Interviewer: The target is Pathogenicity locus.

Target sequence: MKKNIDYELTVAEKQTLKQQKVSQKMLRDYAPDEIAAMLAASPQRSKELHALAEFQSIPSLGIGFAKELMAQGYYSLDELKGRSPVELFDAYEKHCNCWADPCVEDSYRLLTHYIEHRDESKRWWNFTAERKAYREKYGFPPDRPTRAWHETGLFPKMESYKEKLEGK

Starting minibinder: MSEEELDRIIDELAEKMAELSGGKYSEEEYKKILKEFFEDEDWLLYLKHKYSMNGKIDEDVVEDILEALEEWLRRR

Predicted structure:
């Protein structure tokens, strides 16, 4: 158990843990349903805490990736059992309406690999060669979004970058 | 991303890595190492993506890059 899980606890939630003499570092010693009970969390918040714990339990997959899975309606590893990483990544790009950084596909390949094998030895960058070989041979779906992630305005820094380019 | 903006991001990474590693290498040393490491186009795109998502480099991103960097250094 080497990885910290980021729950993004509210001020109230942190105060509740303090009253119970439970540090945020100790949270990894508890199951997500135990954490939800400690916090008297709503059903939706309990579902989010469970998802944050499950998705971030996978090495090299962080809170950003976990949030993107929740944004697509996934709240557990069981919901993703048997899914194709290529299908999941292609759906993610359509969800964002942009083509994404290729390393995001590597994260989906790690995700499905972990779900099937519970293999803690892998990181997303161990799947880069496999992803490159697959895409060289099979390409992308014909309806792949044509705008790059940095062109969509979905990321605050890229909006600033676009403004600099236009201001020339 | 401009070269100037990338250089500033690499400076930020080097600072955080020196702190996270307990000074295994200095900031200046990490900066030189990172410039070589990010000649890898896949890692460079990853860095640009993660920075653009939040306008900063999150701790988990620093930890992942440091782990990958240490593996890369062992192979050299």
């Amino acid at each position: 158990m080497k990885k910290n899980i980021d729950y993004e606890l509210t001020v109230a939630e942190k105060q509740t843990l303090k009253q119970q003499k439970v540090s945020q570092k100790m949270l990894r010693d508890y199951a997500p349903d135990e954490i939800a009970a400690m916090l008297a969390a709503s059903p939706q918040r309990s579902k989010e805490l469970h998802a944050l714990a499950e998705f971030q339990s996978i090495p090299s997959l962080g809170i950003g990736f976990a949030k993107e899975l929740m944004a697509q309606g996934y709240y557990s590893l069981d919901e993703l059992k048997g899914r194709s990483p290529v299908e999941l990544f292609d759906a993610y790009e359509k969800h964002c309406n942009c083509w994404a950084d290729p390393c995001v596909e590597d994260s989906y390949r790690l995700l499905t690999h972990y779900i099937e094998h519970r293999d803690e030895s892998k990181r997303w960058w161990n799947f880069t060669a496999e992803r490159k070989a697959y895409r060289e041979k099979y390409g992308f779906p014909p309806d792949r979004p044509t705008r790059a992630w940095h062109e969509t305005g979905l990321f605050p820094k890229m909006e600033s970058y676009k403004e600099k380019l236009e201001g020339k | 991303m401009s070269e100037e903006e990338l250089d500033r991001i690499i400076d930020e990474l080097a600072e955080k890595m020196a702190e996270l590693s307990g000074g295994k290498y200095s900031e200046e040393e990490y900066k030189k190492i990172l410039k070589e490491f990010f000649e890898d186009e896949d890692w460079l795109l990853y860095l640009k993506h993660k920075y653009s998502m939040n306008g900063k480099i999150d701790e988990d991103v620093v930890e992942d890059i440091l782990e990958a960097l240490e593996e890369w250094l062992r192979r050299r």

All structures and binding effects here are computed, not measured.

Does isoleucine in place of Val62 make this a better binder?

Designer: Yes, it is predicted to. Neither side chain, on the binder's helix 4, keeps a target contact. Binder Leu45 newly rests against target Asp101, so any benefit seems indirect. This mutant becomes the template, the design we build on and compare against.

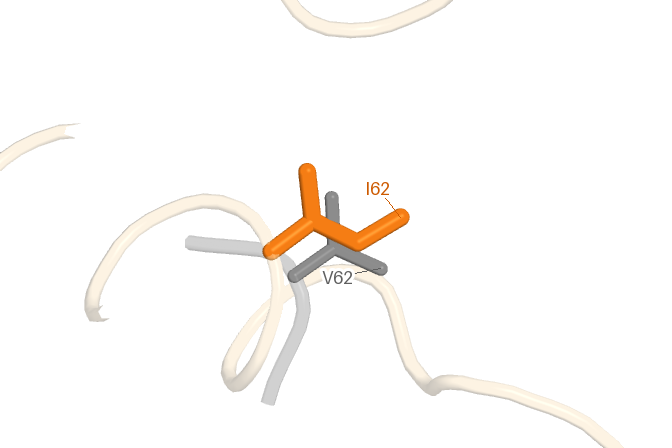
Isoleucine in place of Val62, with no target residue nearby; close-ups show old side chains gray, new ones orange and target residues blue. Dashes in these pictures mark polar contacts in a single prediction; the text goes by what most predictions agree on, which may be fewer bonds.

Interviewer: With phenylalanine in place of Leu44, aspartate in place of Tyr46 and arginine in place of Met53, does it still hold on as well?

Designer: No, predicted binding is far weaker. In the template's helix 3, Tyr46 lies against target Cys103 and Trp124, Met53 meets target Phe155, and Leu44 has no lasting partner. The mutant cannot be placed reliably. Charges may suit those nonpolar surfaces poorly, but no substitution is isolated.

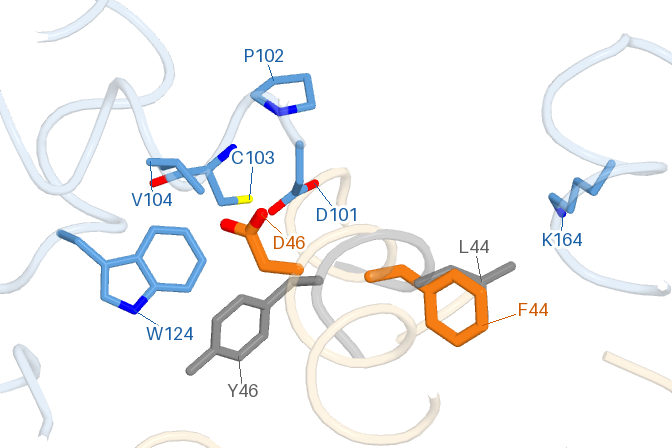
Aspartate in place of Tyr46 and phenylalanine in place of Leu44, overlaid on the template's pose near target Cys103 and Trp124.

Interviewer: Is the binder improved by asparagine in place of Asp42, arginine in place of Lys48 and phenylalanine in place of Ala68?

Designer: It appears not; modelled binding worsens greatly. In the template, Asp42 forms salt bridges with target Arg131 and Lys132, Lys48 touches target Tyr161, and Ala68 meets target Trp125. Lost charge or added bulk could be responsible, though the mutant's placement is too uncertain to tell.

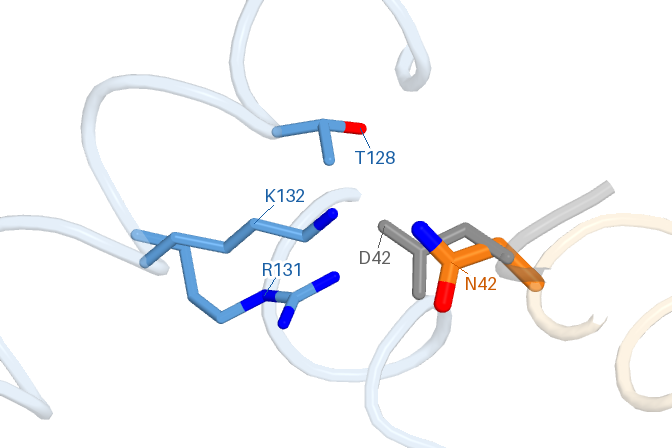
Asparagine in place of Asp42, near target Arg131 and Lys132.

Interviewer: True or false: methionine in place of Gly55, lysine in place of Glu67 and tyrosine in place of Glu71 would boost affinity.

Designer: False; predicted affinity falls steeply. The template's loop residue Gly55 has no stable contact, but on helix 4, Glu67 pairs with target Arg123 and Glu71 hydrogen-bonds to target Trp125. No dependable complex emerges for the mutant; repulsion between lysine and arginine may contribute.

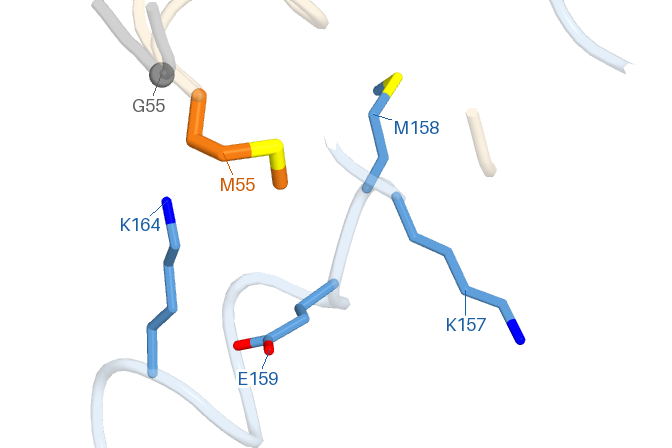
Methionine in place of Gly55, near target Lys157 and Met158.

Interviewer: Can you tell me how binding shifts, if at all, with leucine in place of Met53?

Designer: It shifts upward in the prediction. Both residues lean on target Phe155, and the branched, less flexible leucine may fit that ring better. Binder Glu71 gains a hydrogen bond to target Asn126, while binder Leu45 leaves target Asp101. The template now carries Leu53.

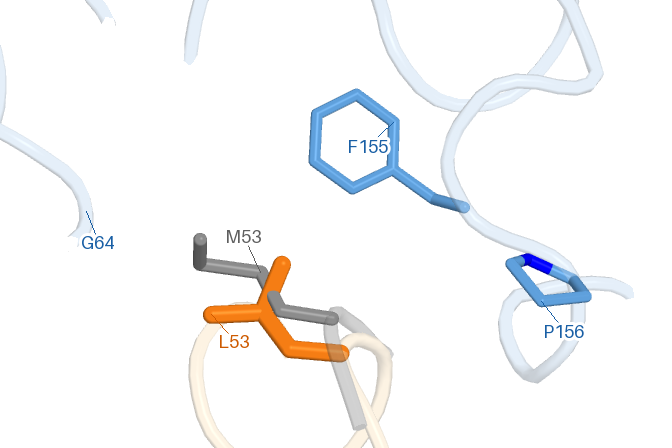
Leucine in place of Met53, near target Gly64 and Phe155.

Interviewer: Choose one label for tyrosine in place of His49: beneficial, detrimental or neutral.

Designer: Detrimental, as modelled. On helix 3, histidine hydrogen-bonds to target Asp101, touches Phe155 and makes a backbone hydrogen bond with Tyr161. Tyrosine sits against target Asp101, Cys103, Val104 and Trp149 without those bonds, which may explain the drop. The links to target Arg131 and Asn126 also disappear.

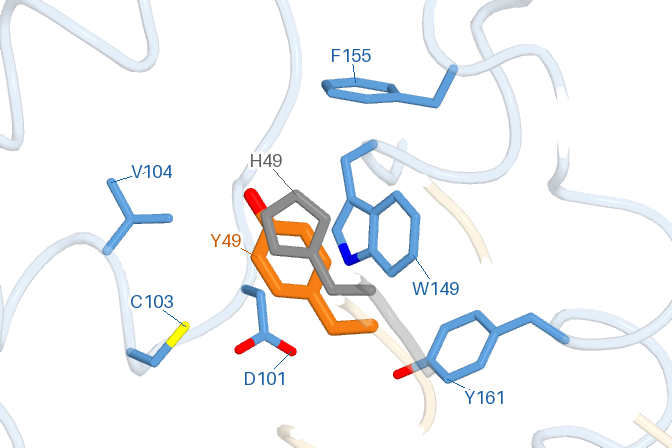
Tyrosine in place of His49, near target Asp101, Val104 and Trp149.

Interviewer: Do alanine in place of Lys16, alanine in place of Ser52 and tyrosine in place of Glu63 make a better binder?

Designer: No, a far worse one, by prediction. Binder position 52 trades target Lys157 and Met158 for Trp149, position 63 newly reaches target Met1, and position 16 stays out of contact. Polar links to target Arg131, Asp101 and Asn126 vanish, with no single substitution clearly responsible.

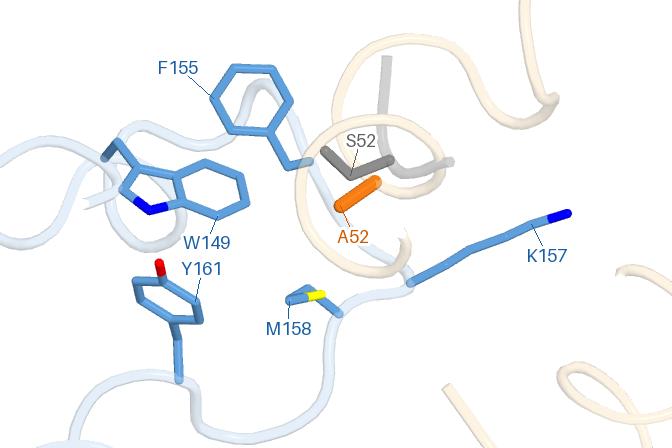
Alanine in place of Ser52, near target Trp149, Lys157 and Met158.

Interviewer: With glutamine in place of Glu5, alanine in place of Ser52 and arginine in place of Ala68, does it hold on as well?

Designer: No, it is expected to hold far less well. Binder position 5 still grazes target Ser160, position 52 keeps target Met158 but loses Lys157, and position 68 remains on target Trp125. Hydrogen bonds to target Asp101 and Asn126 go. Arginine may be too bulky there, but that is inference.

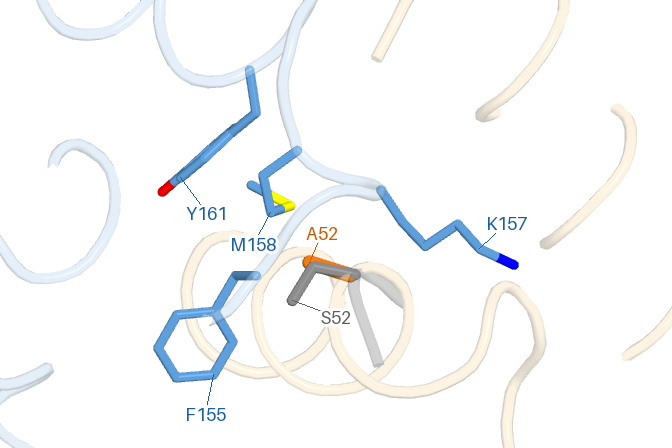
Alanine in place of Ser52, near target Lys157 and Met158.

Interviewer: Is the binder improved by glycine in place of Leu45, tyrosine in place of His49 and asparagine in place of Asp64?

Designer: It appears so in the model. The binder shifts, and its Tyr49 now hydrogen-bonds to target Tyr92 while nestling among Asp101, Val104, Trp149 and Phe155. Binder Asn64 keeps aspartate's contacts with target Ser60 and Trp125, adding a hydrogen bond to Ser60's backbone. Position 45 gives up target Leu165 and only brushes Asp101. Binder Asp58 and Asp60 reach target Ile63 and Gly62, although the links to Arg131 and Asn126 go.

Since tyrosine alone is unfavorable, its companions may permit a pose that satisfies its hydroxyl. All three enter the template.

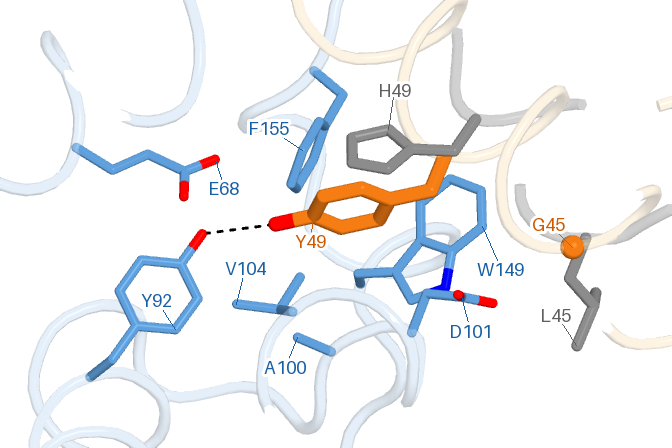
Tyrosine in place of His49 and glycine in place of Leu45, near target Tyr92, Asp101 and Trp149.

Interviewer: True or false: alanine in place of Ser52, alone, would boost affinity.

Designer: False; computed affinity stays about level. Either residue fits against target Trp149 and Phe155, so the hydroxyl seems dispensable. The template keeps serine.

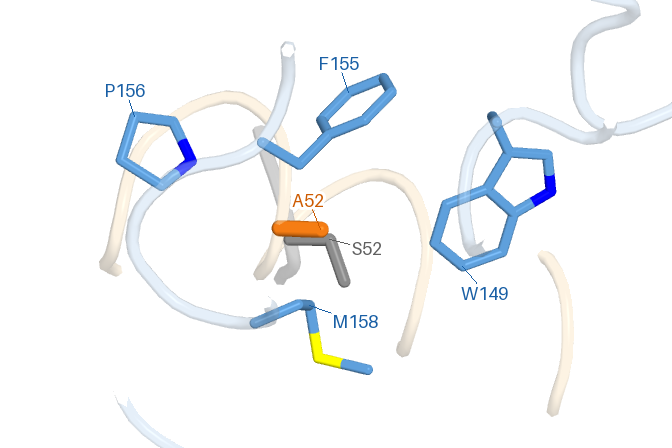
Alanine in place of Ser52, near target Trp149 and Phe155.

Interviewer: How does binding shift, if at all, with valine in place of Ile10?

Designer: Predicted binding hardly shifts, although the pose moves. This helix 1 position has no lasting target contact with either residue.

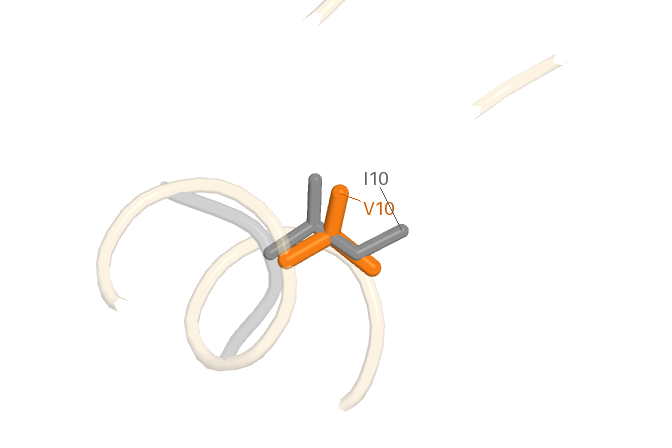
Valine in place of Ile10, with no target residue nearby.

Interviewer: Beneficial, detrimental or neutral: phenylalanine in place of Leu6, valine in place of Ile9 and lysine in place of Arg75?

Designer: Neutral, by computation. The shorter valine loses isoleucine's contact with target Tyr161, apparently at little cost. The other two positions engage the target neither before nor after.

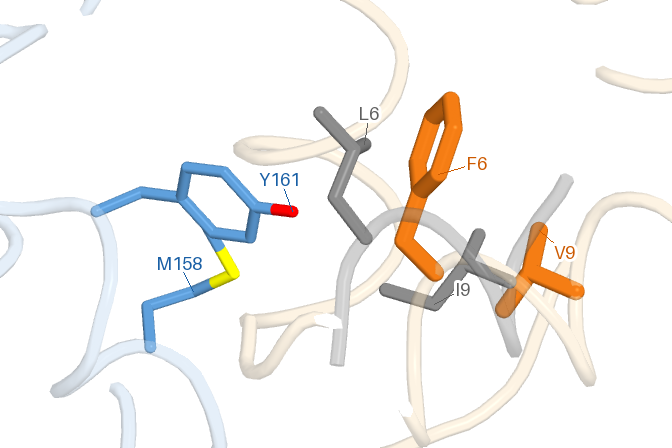
Valine in place of Ile9 and phenylalanine in place of Leu6, near target Met158 and Tyr161.

Interviewer: Does tyrosine in place of Glu63, alone, make a better binder?

Designer: No, it is predicted to be much the same. On this template, neither side chain holds a target contact.

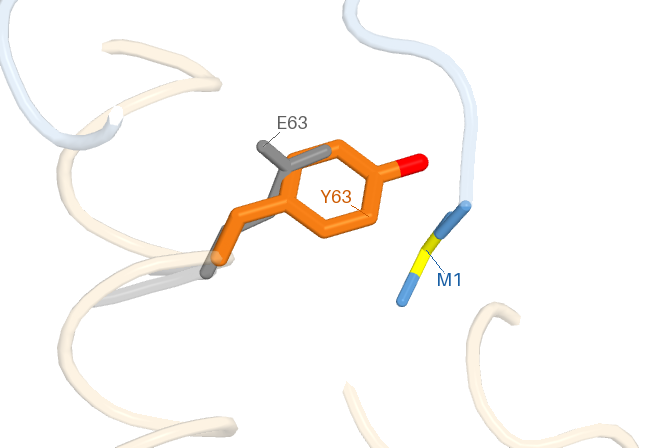
Tyrosine in place of Glu63, near target Met1.

Interviewer: With asparagine in place of Lys50, phenylalanine in place of Leu53 and glutamate in place of Asn54, does it hold on as well?

Designer: No, its predicted hold is far weaker. The template's Leu53 rests on target Phe155, while its Lys50 and Asn54 skim target Phe65 and Lys67. Phenylalanine might crowd the site, but without a trustworthy mutant pose the cause stays open.

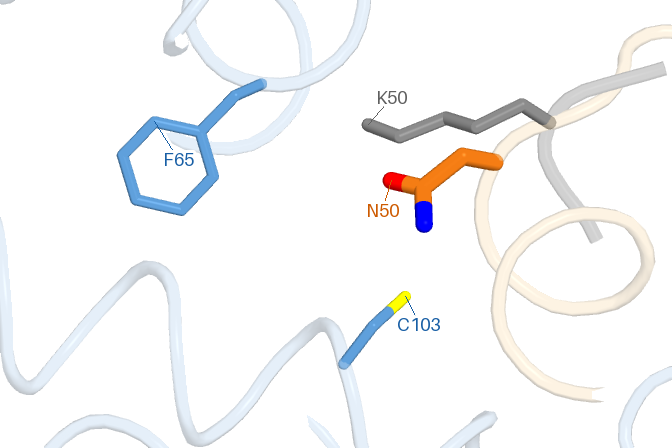
Asparagine in place of Lys50, overlaid on the template's pose near target Phe65 and Cys103.

Interviewer: Is the binder improved by methionine in place of Trp43?

Designer: It appears not; modelled binding worsens. Methionine still reaches target Trp124 and Trp125, but probably covers them less well than a broad aromatic ring. Contacts with target Ile63 and Gly62 are lost, even as binder Asp42 gains target Thr128 and Arg131.

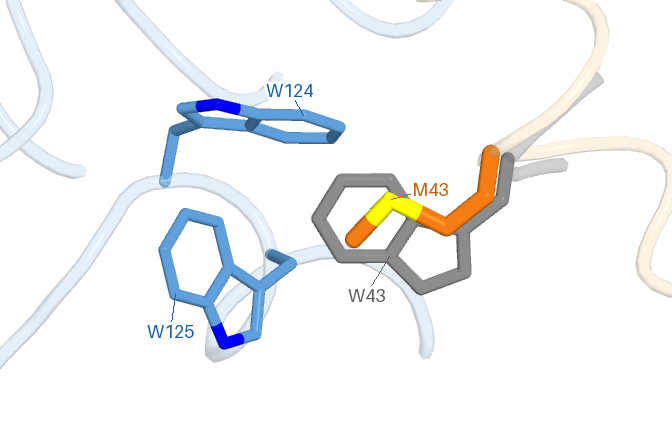
Methionine in place of Trp43, near target Trp124 and Trp125.

Interviewer: True or false: leucine in place of Ile33, alanine in place of Ser52 and threonine in place of Asp58 would boost affinity.

Designer: True, predicted affinity goes up. Binder position 33, on helix 2, stays off the interface, position 52 keeps target Trp149 and Phe155, and loop position 58 keeps target Ile63. Threonine may suit that nonpolar neighbor better than aspartate, though its effect is not isolated. Binder Leu53 adds target Gly64 and Glu68, while binder Ala68 leaves target Trp125. All three substitutions are kept.

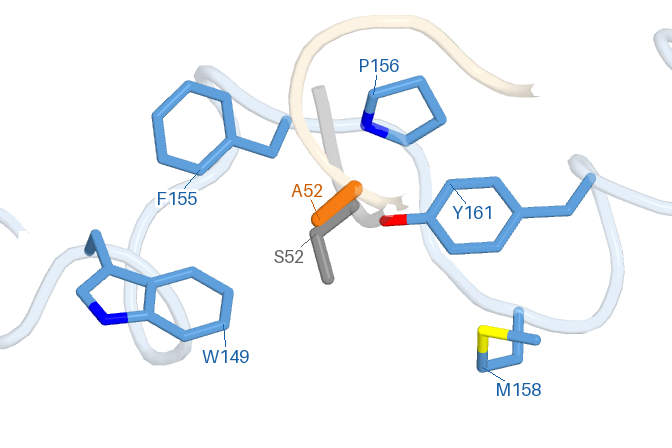
Alanine in place of Ser52, near target Trp149, Phe155 and Tyr161.

Interviewer: Which design is best overall?

Designer: That one, predicted to bind far better than the start, with a confidently modelled interface. It carries Leu33, Gly45, Tyr49, Ala52, Leu53, Thr58, Ile62 and Asn64.

Final sequence: MSEEELDRIIDELAEKMAELSGGKYSEEEYKKLLKEFFEDEDWLGYLKYKYALNGKITEDVIENILEALEEWLRRR

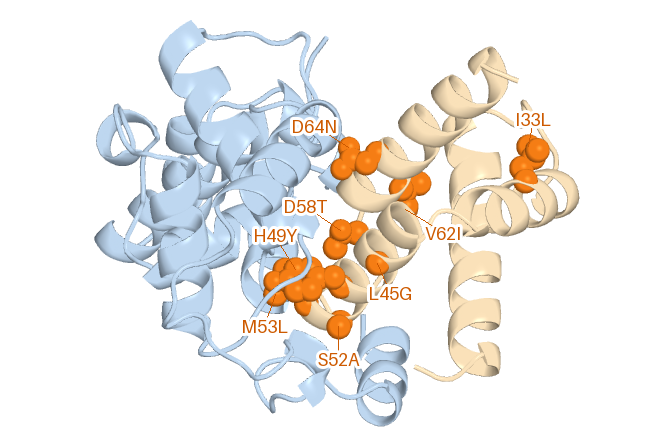
The final complex, target pale blue and binder pale orange, with side chains that differ from the start as orange spheres.

Interviewer: What does this target want from a binder?

Designer: The predictions favor an interface carried by helices 3 and 4. On helix 3, that means aromatics at 43 and 46 against target Trp124, a tyrosine at 49 provided it can reach target Tyr92, and a small residue at 52 with leucine at 53 against target Phe155. On helix 4, they favor asparagine at 64 for target Ser60's backbone, and glutamates at 67 and 71 for target Arg123 and Trp125. Binder Asp42 complements target Lys132.

They disfavor methionine at 43. Charges at 46 and 53, bulk at 68 and charge reversal at 67 also look risky, though each appears only alongside other substitutions.